# Designing a minibinder against a bacterial XRE family regulator

A tyrosine on one of the target's helices was the most distinctive residue of this site, with glutamate, isoleucine and phenylalanine side chains of the starting binder gathered around it. The target was a bacterial XRE family transcriptional regulator, possibly a single domain of it, and the binder had 66 residues. Every complex here was modeled, and every binding outcome is a prediction rather than a measurement.

Target sequence: MIVYDRLWKTMKAKDISQYRLIKYYKISAGQIGRLKENACVSTHTLDVLCTILNCAVEDIVEFRMDSTLASELGVDVSQDAVPSDPSLSSPKTEPQKIPRVSEDQEEDAPSGSF

Starting binder: SNFYYNLSEKEIDRLFEIADEAIKNRDRKMARIMYNIFIEMIKEIEDRKIRRYLRYLARKLKKVIQ

Predicted complex (target, then binder):
Amino acid sequence: MIVYDRLWKTMKAKDISQYRLIKYYKISAGQIGRLKENACVSTHTLDVLCTILNCAVEDIVEFRMDSTLASELGVDVSQDAVPSDPSLSSPKTEPQKIPRVSEDQEEDAPSGSF
Amino acid sequence: SNFYYNLSEKEIDRLFEIADEAIKNRDRKMARIMYNIFIEMIKEIEDRKIRRYLRYLARKLKKVIQ
Repeated sequence: MIVYDRLWKTMKAKDISQYRLIKYYKISAGQIGRLKENACVSTHTLDVLCTILNCAVEDIVEFRMDSTLASELGVDVSQDAVPSDPSLSSPKTEPQKIPRVSEDQEEDAPSGSF
Repeated sequence: SNFYYNLSEKEIDRLFEIADEAIKNRDRKMARIMYNIFIEMIKEIEDRKIRRYLRYLARKLKKVIQ
């Protein structure tokens, strides 16, 4: 799974507040909420965050192997993956669509509000 | 009263951090305090983007309270 724990640490190290992201930069309240929940964000959001923070994408995102998802996909999570076994009917499903400018909400409240 | 109208950027961000900690730790007492503060802040803060984030945080805090 993709997590954003590094983002909050990078922001603190660079003295960039959540308030500044929301008020002065192109990061909406909904995007902040999704980042806090480790939910889906666009690569455009990552581009903007790296630009604001003058950092690399690895300073924002981290991949953590999720054994549940790996099992559903038929991926072996052993230490040294032997040649992958596609026999679990993973036809070459397109990998996740190449990220492109998406219609991330910029004005909507995160899901659910008063 | 305009108690929250003049809060500085750092003061508002500190309140966000306290709320984040209360949510993370499921601290019901602090979540209740912060919820009540944010409900009042929403009435006084003019910036629409900040108000939307306050509503988001208030919703998360309410889930901790219940």

That tyrosine was target Tyr19. Binder helix 1 lay against it and reached target Ser17, Gln18, Arg20 and Lys36, while binder helix 3 ran from target Tyr19 and Ile22 to Glu37. Each mutant was built on and compared with the template, the best design up to that point. All substitutions were in the binder.

## The margins of helices 1 and 3

Phe3Tyr with Arg52Ala was predicted to improve binding. Position 3, in the N-terminal loop, had no lasting target contact either way. On helix 3, Arg52 had grazed target Ala29 and Glu107, and alanine grazed only Ala29. The contacts did not explain the gain, and both substitutions entered the template.

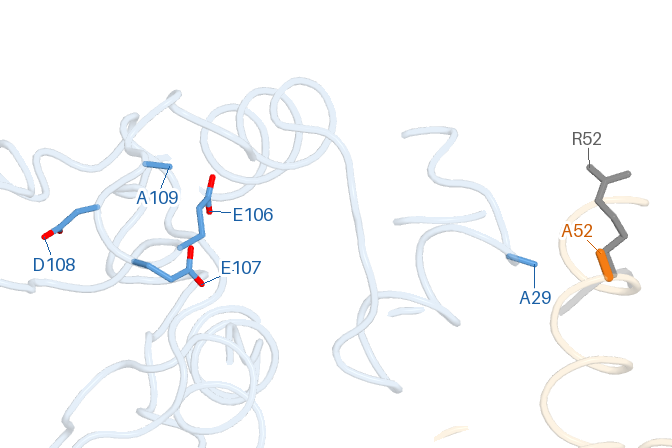
Arg52Ala near target Ala29 and Glu107, with the old side chain gray, the new one orange and target residues blue. Dashes in these pictures mark polar contacts in a single prediction; the description keeps to bonds found in a majority of the models.

Glu9Trp with Lys49Thr made the binder much less likely to bind, by the model. Glu9 on helix 1 had rested on target Tyr19 and formed a salt bridge with Arg20, whereas tryptophan kept only Tyr19. On helix 3, threonine settled against target Ile22, which lysine had only brushed. A bulky ring may have fitted poorly at position 9.

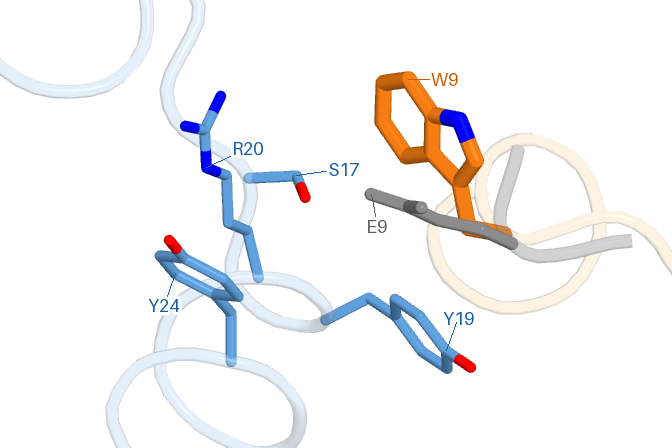
Glu9Trp beside target Tyr19, Arg20 and Tyr24.

Asp13Ser with Ala52Phe was predicted to impair binding severely. Asp13 on helix 1 had hydrogen-bonded to the backbone of target Gln18 and Tyr19, a natural role for a carboxylate. The shorter serine bonded to target Ser17 and the Tyr19 backbone but lost Gln18. Phenylalanine, for all its size, still only skimmed target Ala29.

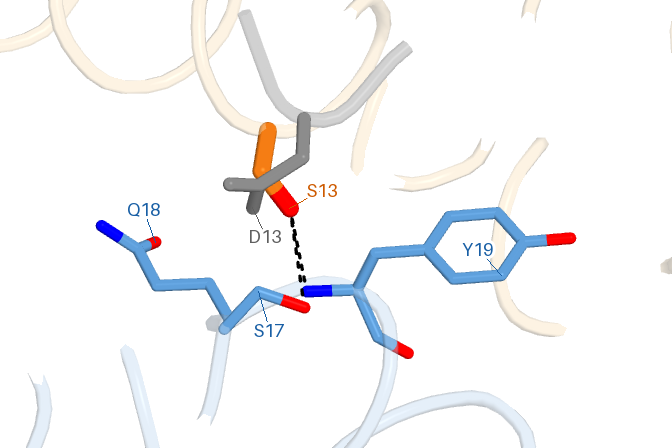
Asp13Ser with target Ser17, Gln18 and Tyr19.

The mutant carrying Asp13Asn and Ile50Pro was far less likely to bind, by the model. Asparagine preserved the aspartate's contacts. On helix 3, proline kept target Tyr19 but traded Ile22 for Lys23, and binder Asp20 lost its hydrogen bond to target Gln18. Proline lacks the amide hydrogen used in helical bonding, which made it the likelier cause.

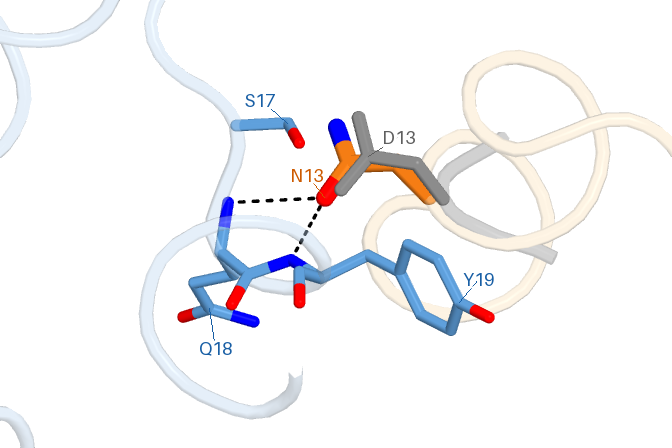
Asp13Asn next to target Ser17, Gln18 and Tyr19.

## Helix 3 and the polar contacts of helix 1

Ala52Leu with Lys60Tyr was predicted to impair binding. Leucine, like alanine, scarcely reached target Ala29. Further along helix 3, the salt bridge from Lys60 to target Glu37 became a neutral hydrogen bond, and binder Tyr56 lost its own bond to that glutamate. The acidic side chain probably preferred a positive partner.

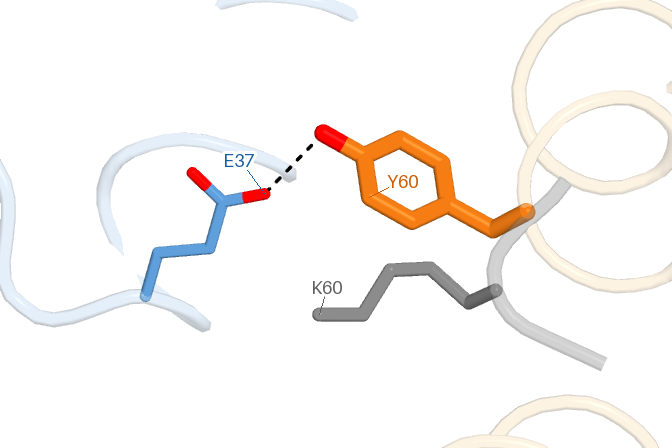
Lys60Tyr facing target Glu37.

Ile50Val with Tyr56Phe left the binder less likely to bind, by the model. The smaller valine held target Tyr19 but exchanged Ile22 for Lys23. Phenylalanine lay on target Ala29 and Gly33, with no hydroxyl to offer Glu37. Either trimming of helix 3 could have been responsible.

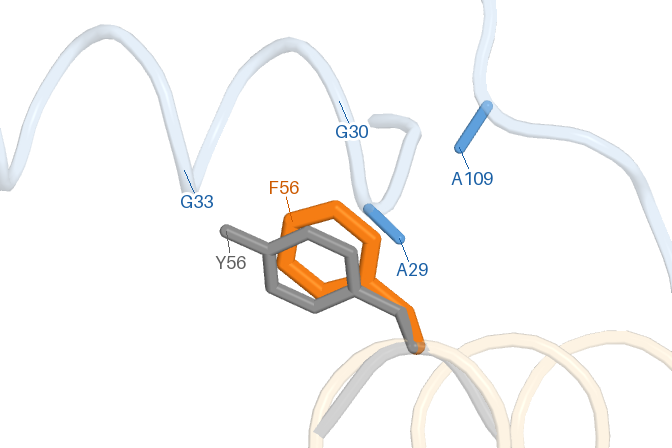
Tyr56Phe near target Ala29 and Gly33, with the old binder laid onto the new pose.

Asp13Ser with Ala52Thr was also predicted to impair binding. Serine bonded to target Ser17 alone, giving up the backbone bonds, while threonine made firmer contact with target Ala29. The decline was milder than when serine accompanied Ala52Phe, suggesting that threonine suited position 52 better than a large ring.

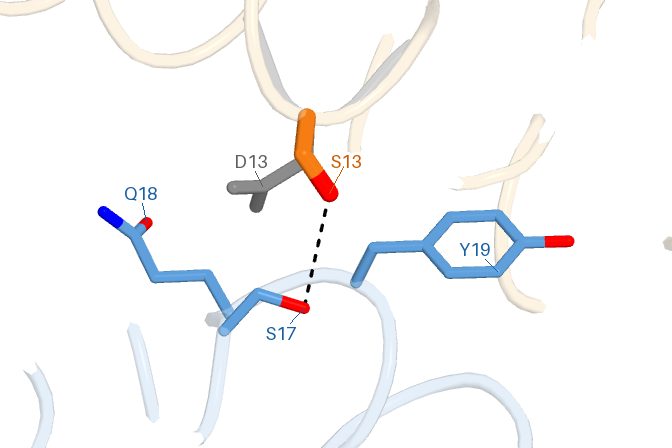
Asp13Ser against target Ser17, Gln18 and Tyr19.

For Asp20Ala with Tyr53Phe, the model made binding much less likely. Asp20 on helix 1 and Tyr53 on helix 3 had both hydrogen-bonded to target Gln18, and neither replacement could. Alanine touched target Lys36 without the former salt bridge, and binder Tyr56 lost its bond to target Glu37. Phenylalanine still covered target Ile22, Ala29 and Ile32, so the missing polar groups were the probable cost.

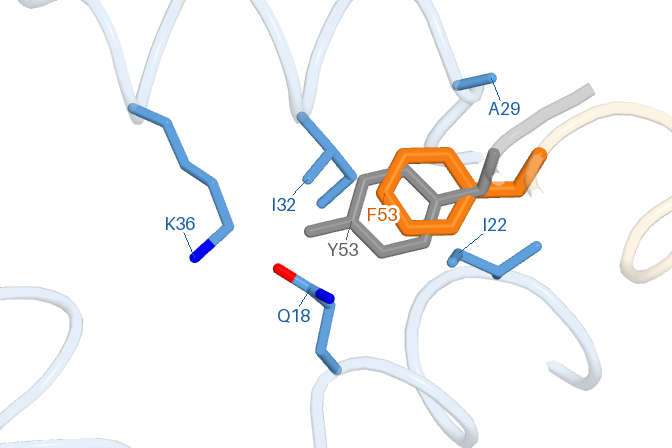
Tyr53Phe among target Gln18, Ile22, Ala29, Ile32 and Lys36.

Glu9Gln with Ile12Tyr, both on helix 1, was predicted to impair binding. Glutamine stayed against target Tyr19 and Arg20 but lacked the charge for a salt bridge. Tyrosine took over isoleucine's contact with target Tyr19, and binder Asp13 lost its bond to the target Gln18 backbone. The larger ring may have nudged the helix out of place.

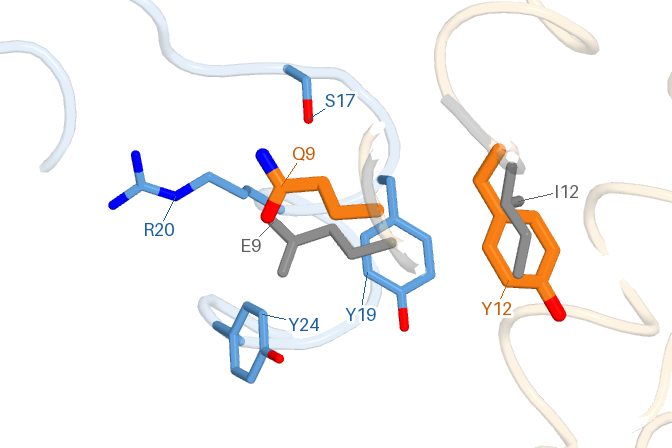
Glu9Gln and Ile12Tyr around target Tyr19 and Arg20.

Asp20Gly with Tyr56Pro made binding far less likely, by the model. No reliable complex emerged, so new contacts could not be read. The substitutions removed the side chains that had bonded to target Gln18, Lys36 and Glu37, and put a residue that tends to destabilize helices into each binding helix.

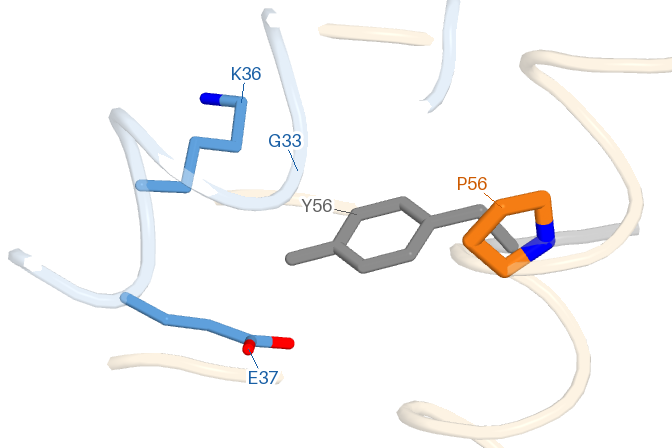
Tyr56Pro near target Gly33, Lys36 and Glu37, with the mutant laid onto the template's pose.

Asp47Thr with Tyr53Glu was predicted to impair binding greatly. Again the binder's placement was uncertain. Asp47, in the loop before helix 3, had only brushed target Lys23 in this template, whereas Tyr53 had bonded to target Gln18 and covered Ile22, Ala29 and Ile32. A carboxylate on that nonpolar patch was the more plausible problem.

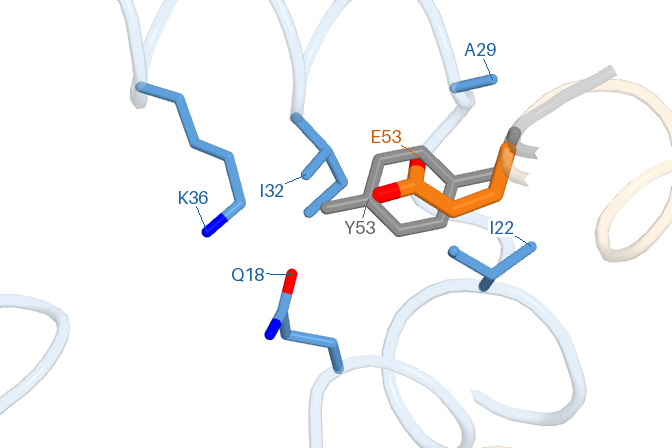
Tyr53Glu by target Gln18, Ile22, Ala29 and Ile32, with the mutant overlaid on the template's pose.

With Asp13Arg and Asp20Ala, the binder was much less likely to bind, by the model. It found no convincing position on the target. Helix 1 had lost the carboxylates that engaged the target's backbone, Gln18 and Lys36, and had gained a long cation near target Arg20, which may have repelled it.

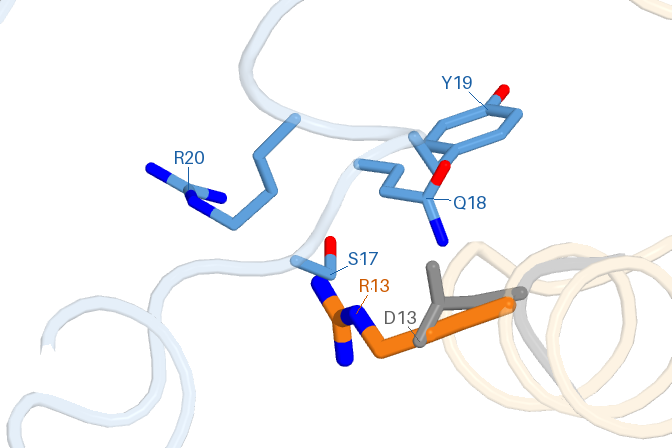
Asp13Arg near target Ser17, Gln18, Tyr19 and Arg20, with the mutant placed in the template's pose.

## The loop and the start of helix 3

Asp13Asn with Asp47Trp was predicted to impair binding sharply. This time asparagine kept its contact with target Ser17 but made no backbone bonds. Tryptophan only grazed target Lys23 and Lys26. Replacing an acid with a large ring beside these lysines may have shifted the binder, since asparagine had held those bonds in the earlier mutant.

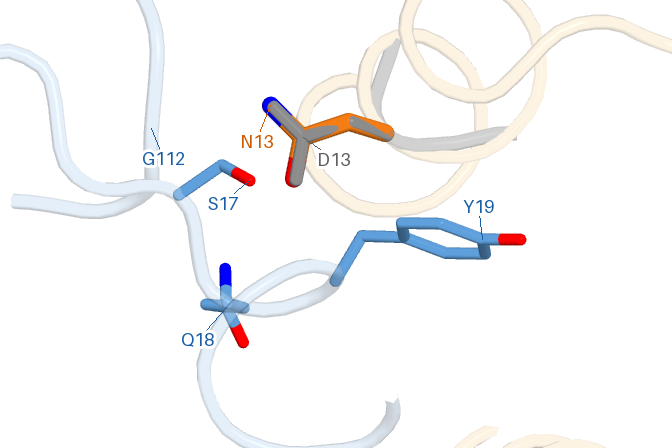
Asp13Asn with target Ser17, Gln18 and Tyr19, the old binder laid onto the new pose.

Tyr5Lys with Lys49Tyr made the binder more likely to bind, by the model. Position 5, in the N-terminal loop, stayed clear of the target. Tyr49 rested on target Ile22 and Lys26, which lysine had hardly touched, and removing a positive charge from this basic surface may have helped. The gain came even though binder Glu9 lost its salt bridge and Tyr56 its hydrogen bond. This mutant became the template.

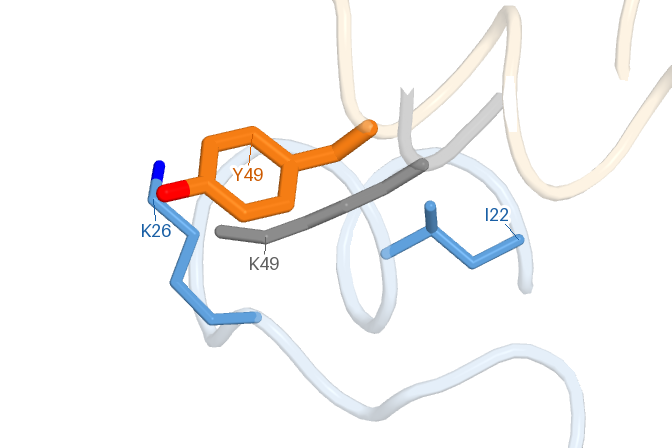
Lys49Tyr beside target Ile22 and Lys26.

Leu15Lys with Tyr49Gly was predicted to improve binding further. Position 15 on helix 1 had no persistent target contact before or after. Glycine gave up the ring's packing and merely skimmed target Ile22 and Ala29, so that packing appeared dispensable. Binder Glu9 regained target Arg20 and Tyr56 regained target Glu37, although Asp13 lost its bond to the target Tyr19 backbone. Neither substitution could be credited alone, and both were carried forward.

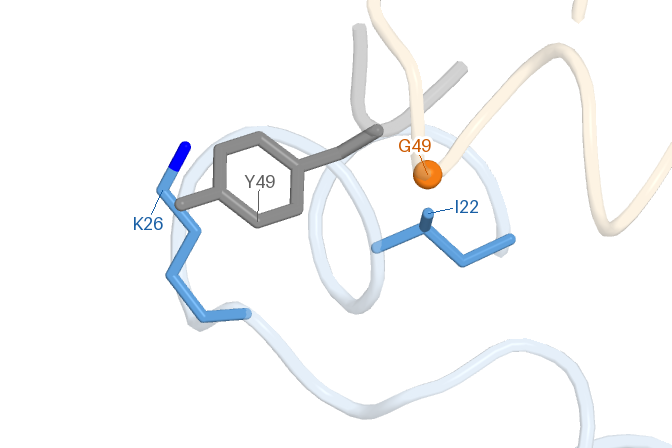
Tyr49Gly near target Ile22 and Lys26.

## Around the target's tyrosine

Ile12Thr with Phe16Asp left the binder far less likely to bind, by the model. The complex could not be modeled with confidence. Both original side chains had pressed on target Tyr19 from helix 1, and smaller polar replacements presumably deprived the ring of its hydrophobic cover.

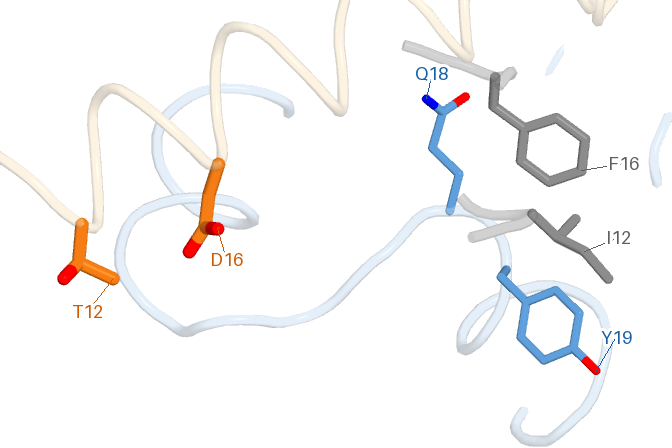
Ile12Thr and Phe16Asp by target Gln18 and Tyr19, with the mutant laid onto the template's pose.

Ile50Phe with Tyr56Ser was predicted to impair binding heavily. Ile50 had spanned target Tyr19, Ile22 and Lys23, but phenylalanine met only Tyr19. Serine lost the tyrosine's contacts with target Gly33 and Glu37, and binder Asp20 released target Gln18. Helix 3 seemed to have loosened at both positions, which new contacts from helix 1 did not offset.

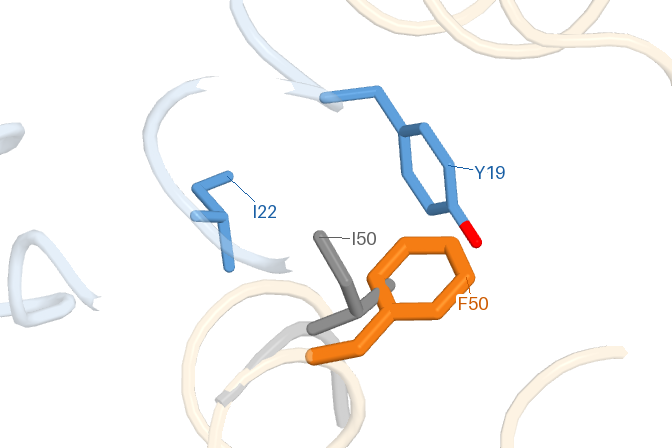
Ile50Phe against target Tyr19 and Ile22, with the old binder overlaid on the new pose.

Glu9Asp with Glu17Gln left predicted binding essentially unchanged. The shorter acid gave up the salt bridge to target Arg20 but hydrogen-bonded to target Tyr19 and Tyr24, perhaps an even trade. Also on helix 1, Glu17 had only grazed target Lys12, and glutamine made no lasting contact. The template was retained.

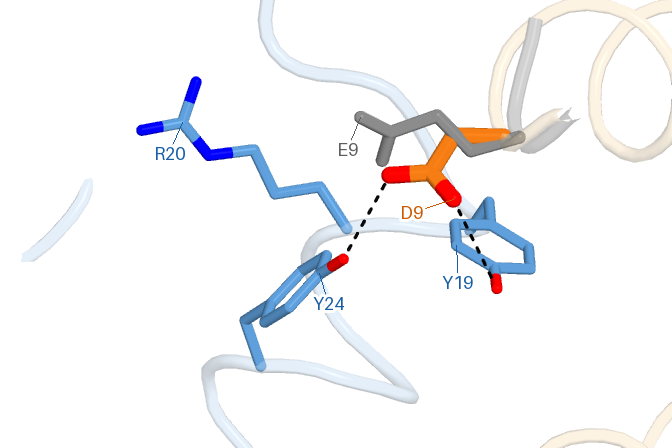
Glu9Asp among target Tyr19, Arg20 and Tyr24.

Tyr3Phe with Asp13Asn was about as likely to bind as the template, by the model. Position 3 remained away from the target. Asparagine kept the contacts with target Ser17 and the Gln18 backbone and added a bond to the Tyr19 backbone. Its apparent tolerance pointed to Ile50Pro and Asp47Trp as the main liabilities in the earlier asparagine mutants. The template again stayed.

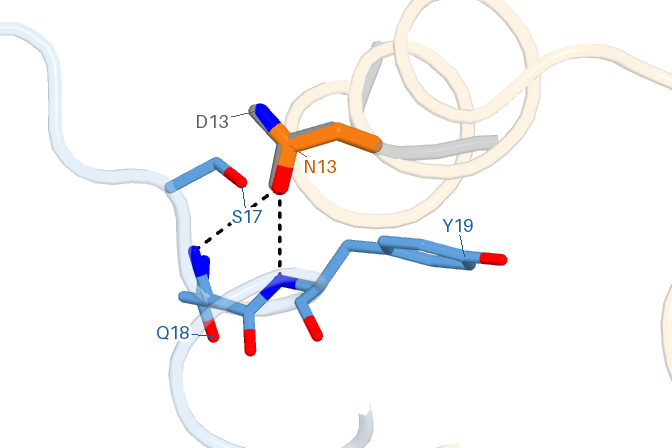
Asp13Asn alongside target Ser17, Gln18 and Tyr19.

## The whole interface

The best design carried Phe3Tyr, Tyr5Lys, Leu15Lys, Lys49Gly and Arg52Ala. By the model, it was far more likely to bind than the starting binder, and its interface was predicted with confidence.

Final binder: SNYYKNLSEKEIDRKFEIADEAIKNRDRKMARIMYNIFIEMIKEIEDRGIRAYLRYLARKLKKVIQ

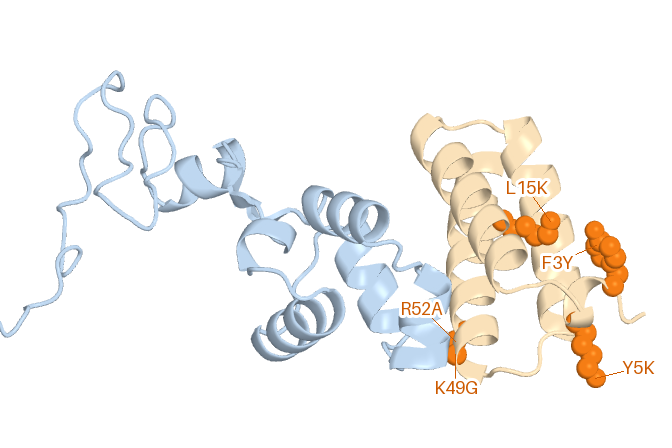
The final complex, with the target pale blue, the binder pale orange and side chains that differ from the start as orange spheres.

All the retained substitutions lay at the edge of the interface or away from it. Because substitutions came in pairs, preferences at single positions remained inferences.

The predictions favored a hydrophobic cradle for target Tyr19, built from binder Ile12, Phe16 and Ile50. They favored tyrosine at position 53, with its ring on target Ile22, Ala29 and Ile32 and its hydroxyl toward Gln18. Around this core they favored an acid at 9, aspartate or asparagine at 13 for the target backbone, Asp20 for target Gln18 and Lys36, and Tyr56 and Lys60 for target Glu37. Small residues served at 49 and 52. The predictions went against proline in helix 3, bulky rings at 9, 47, 50 and 52, charge on the nonpolar patches, and removal of the polar groups that met target Gln18.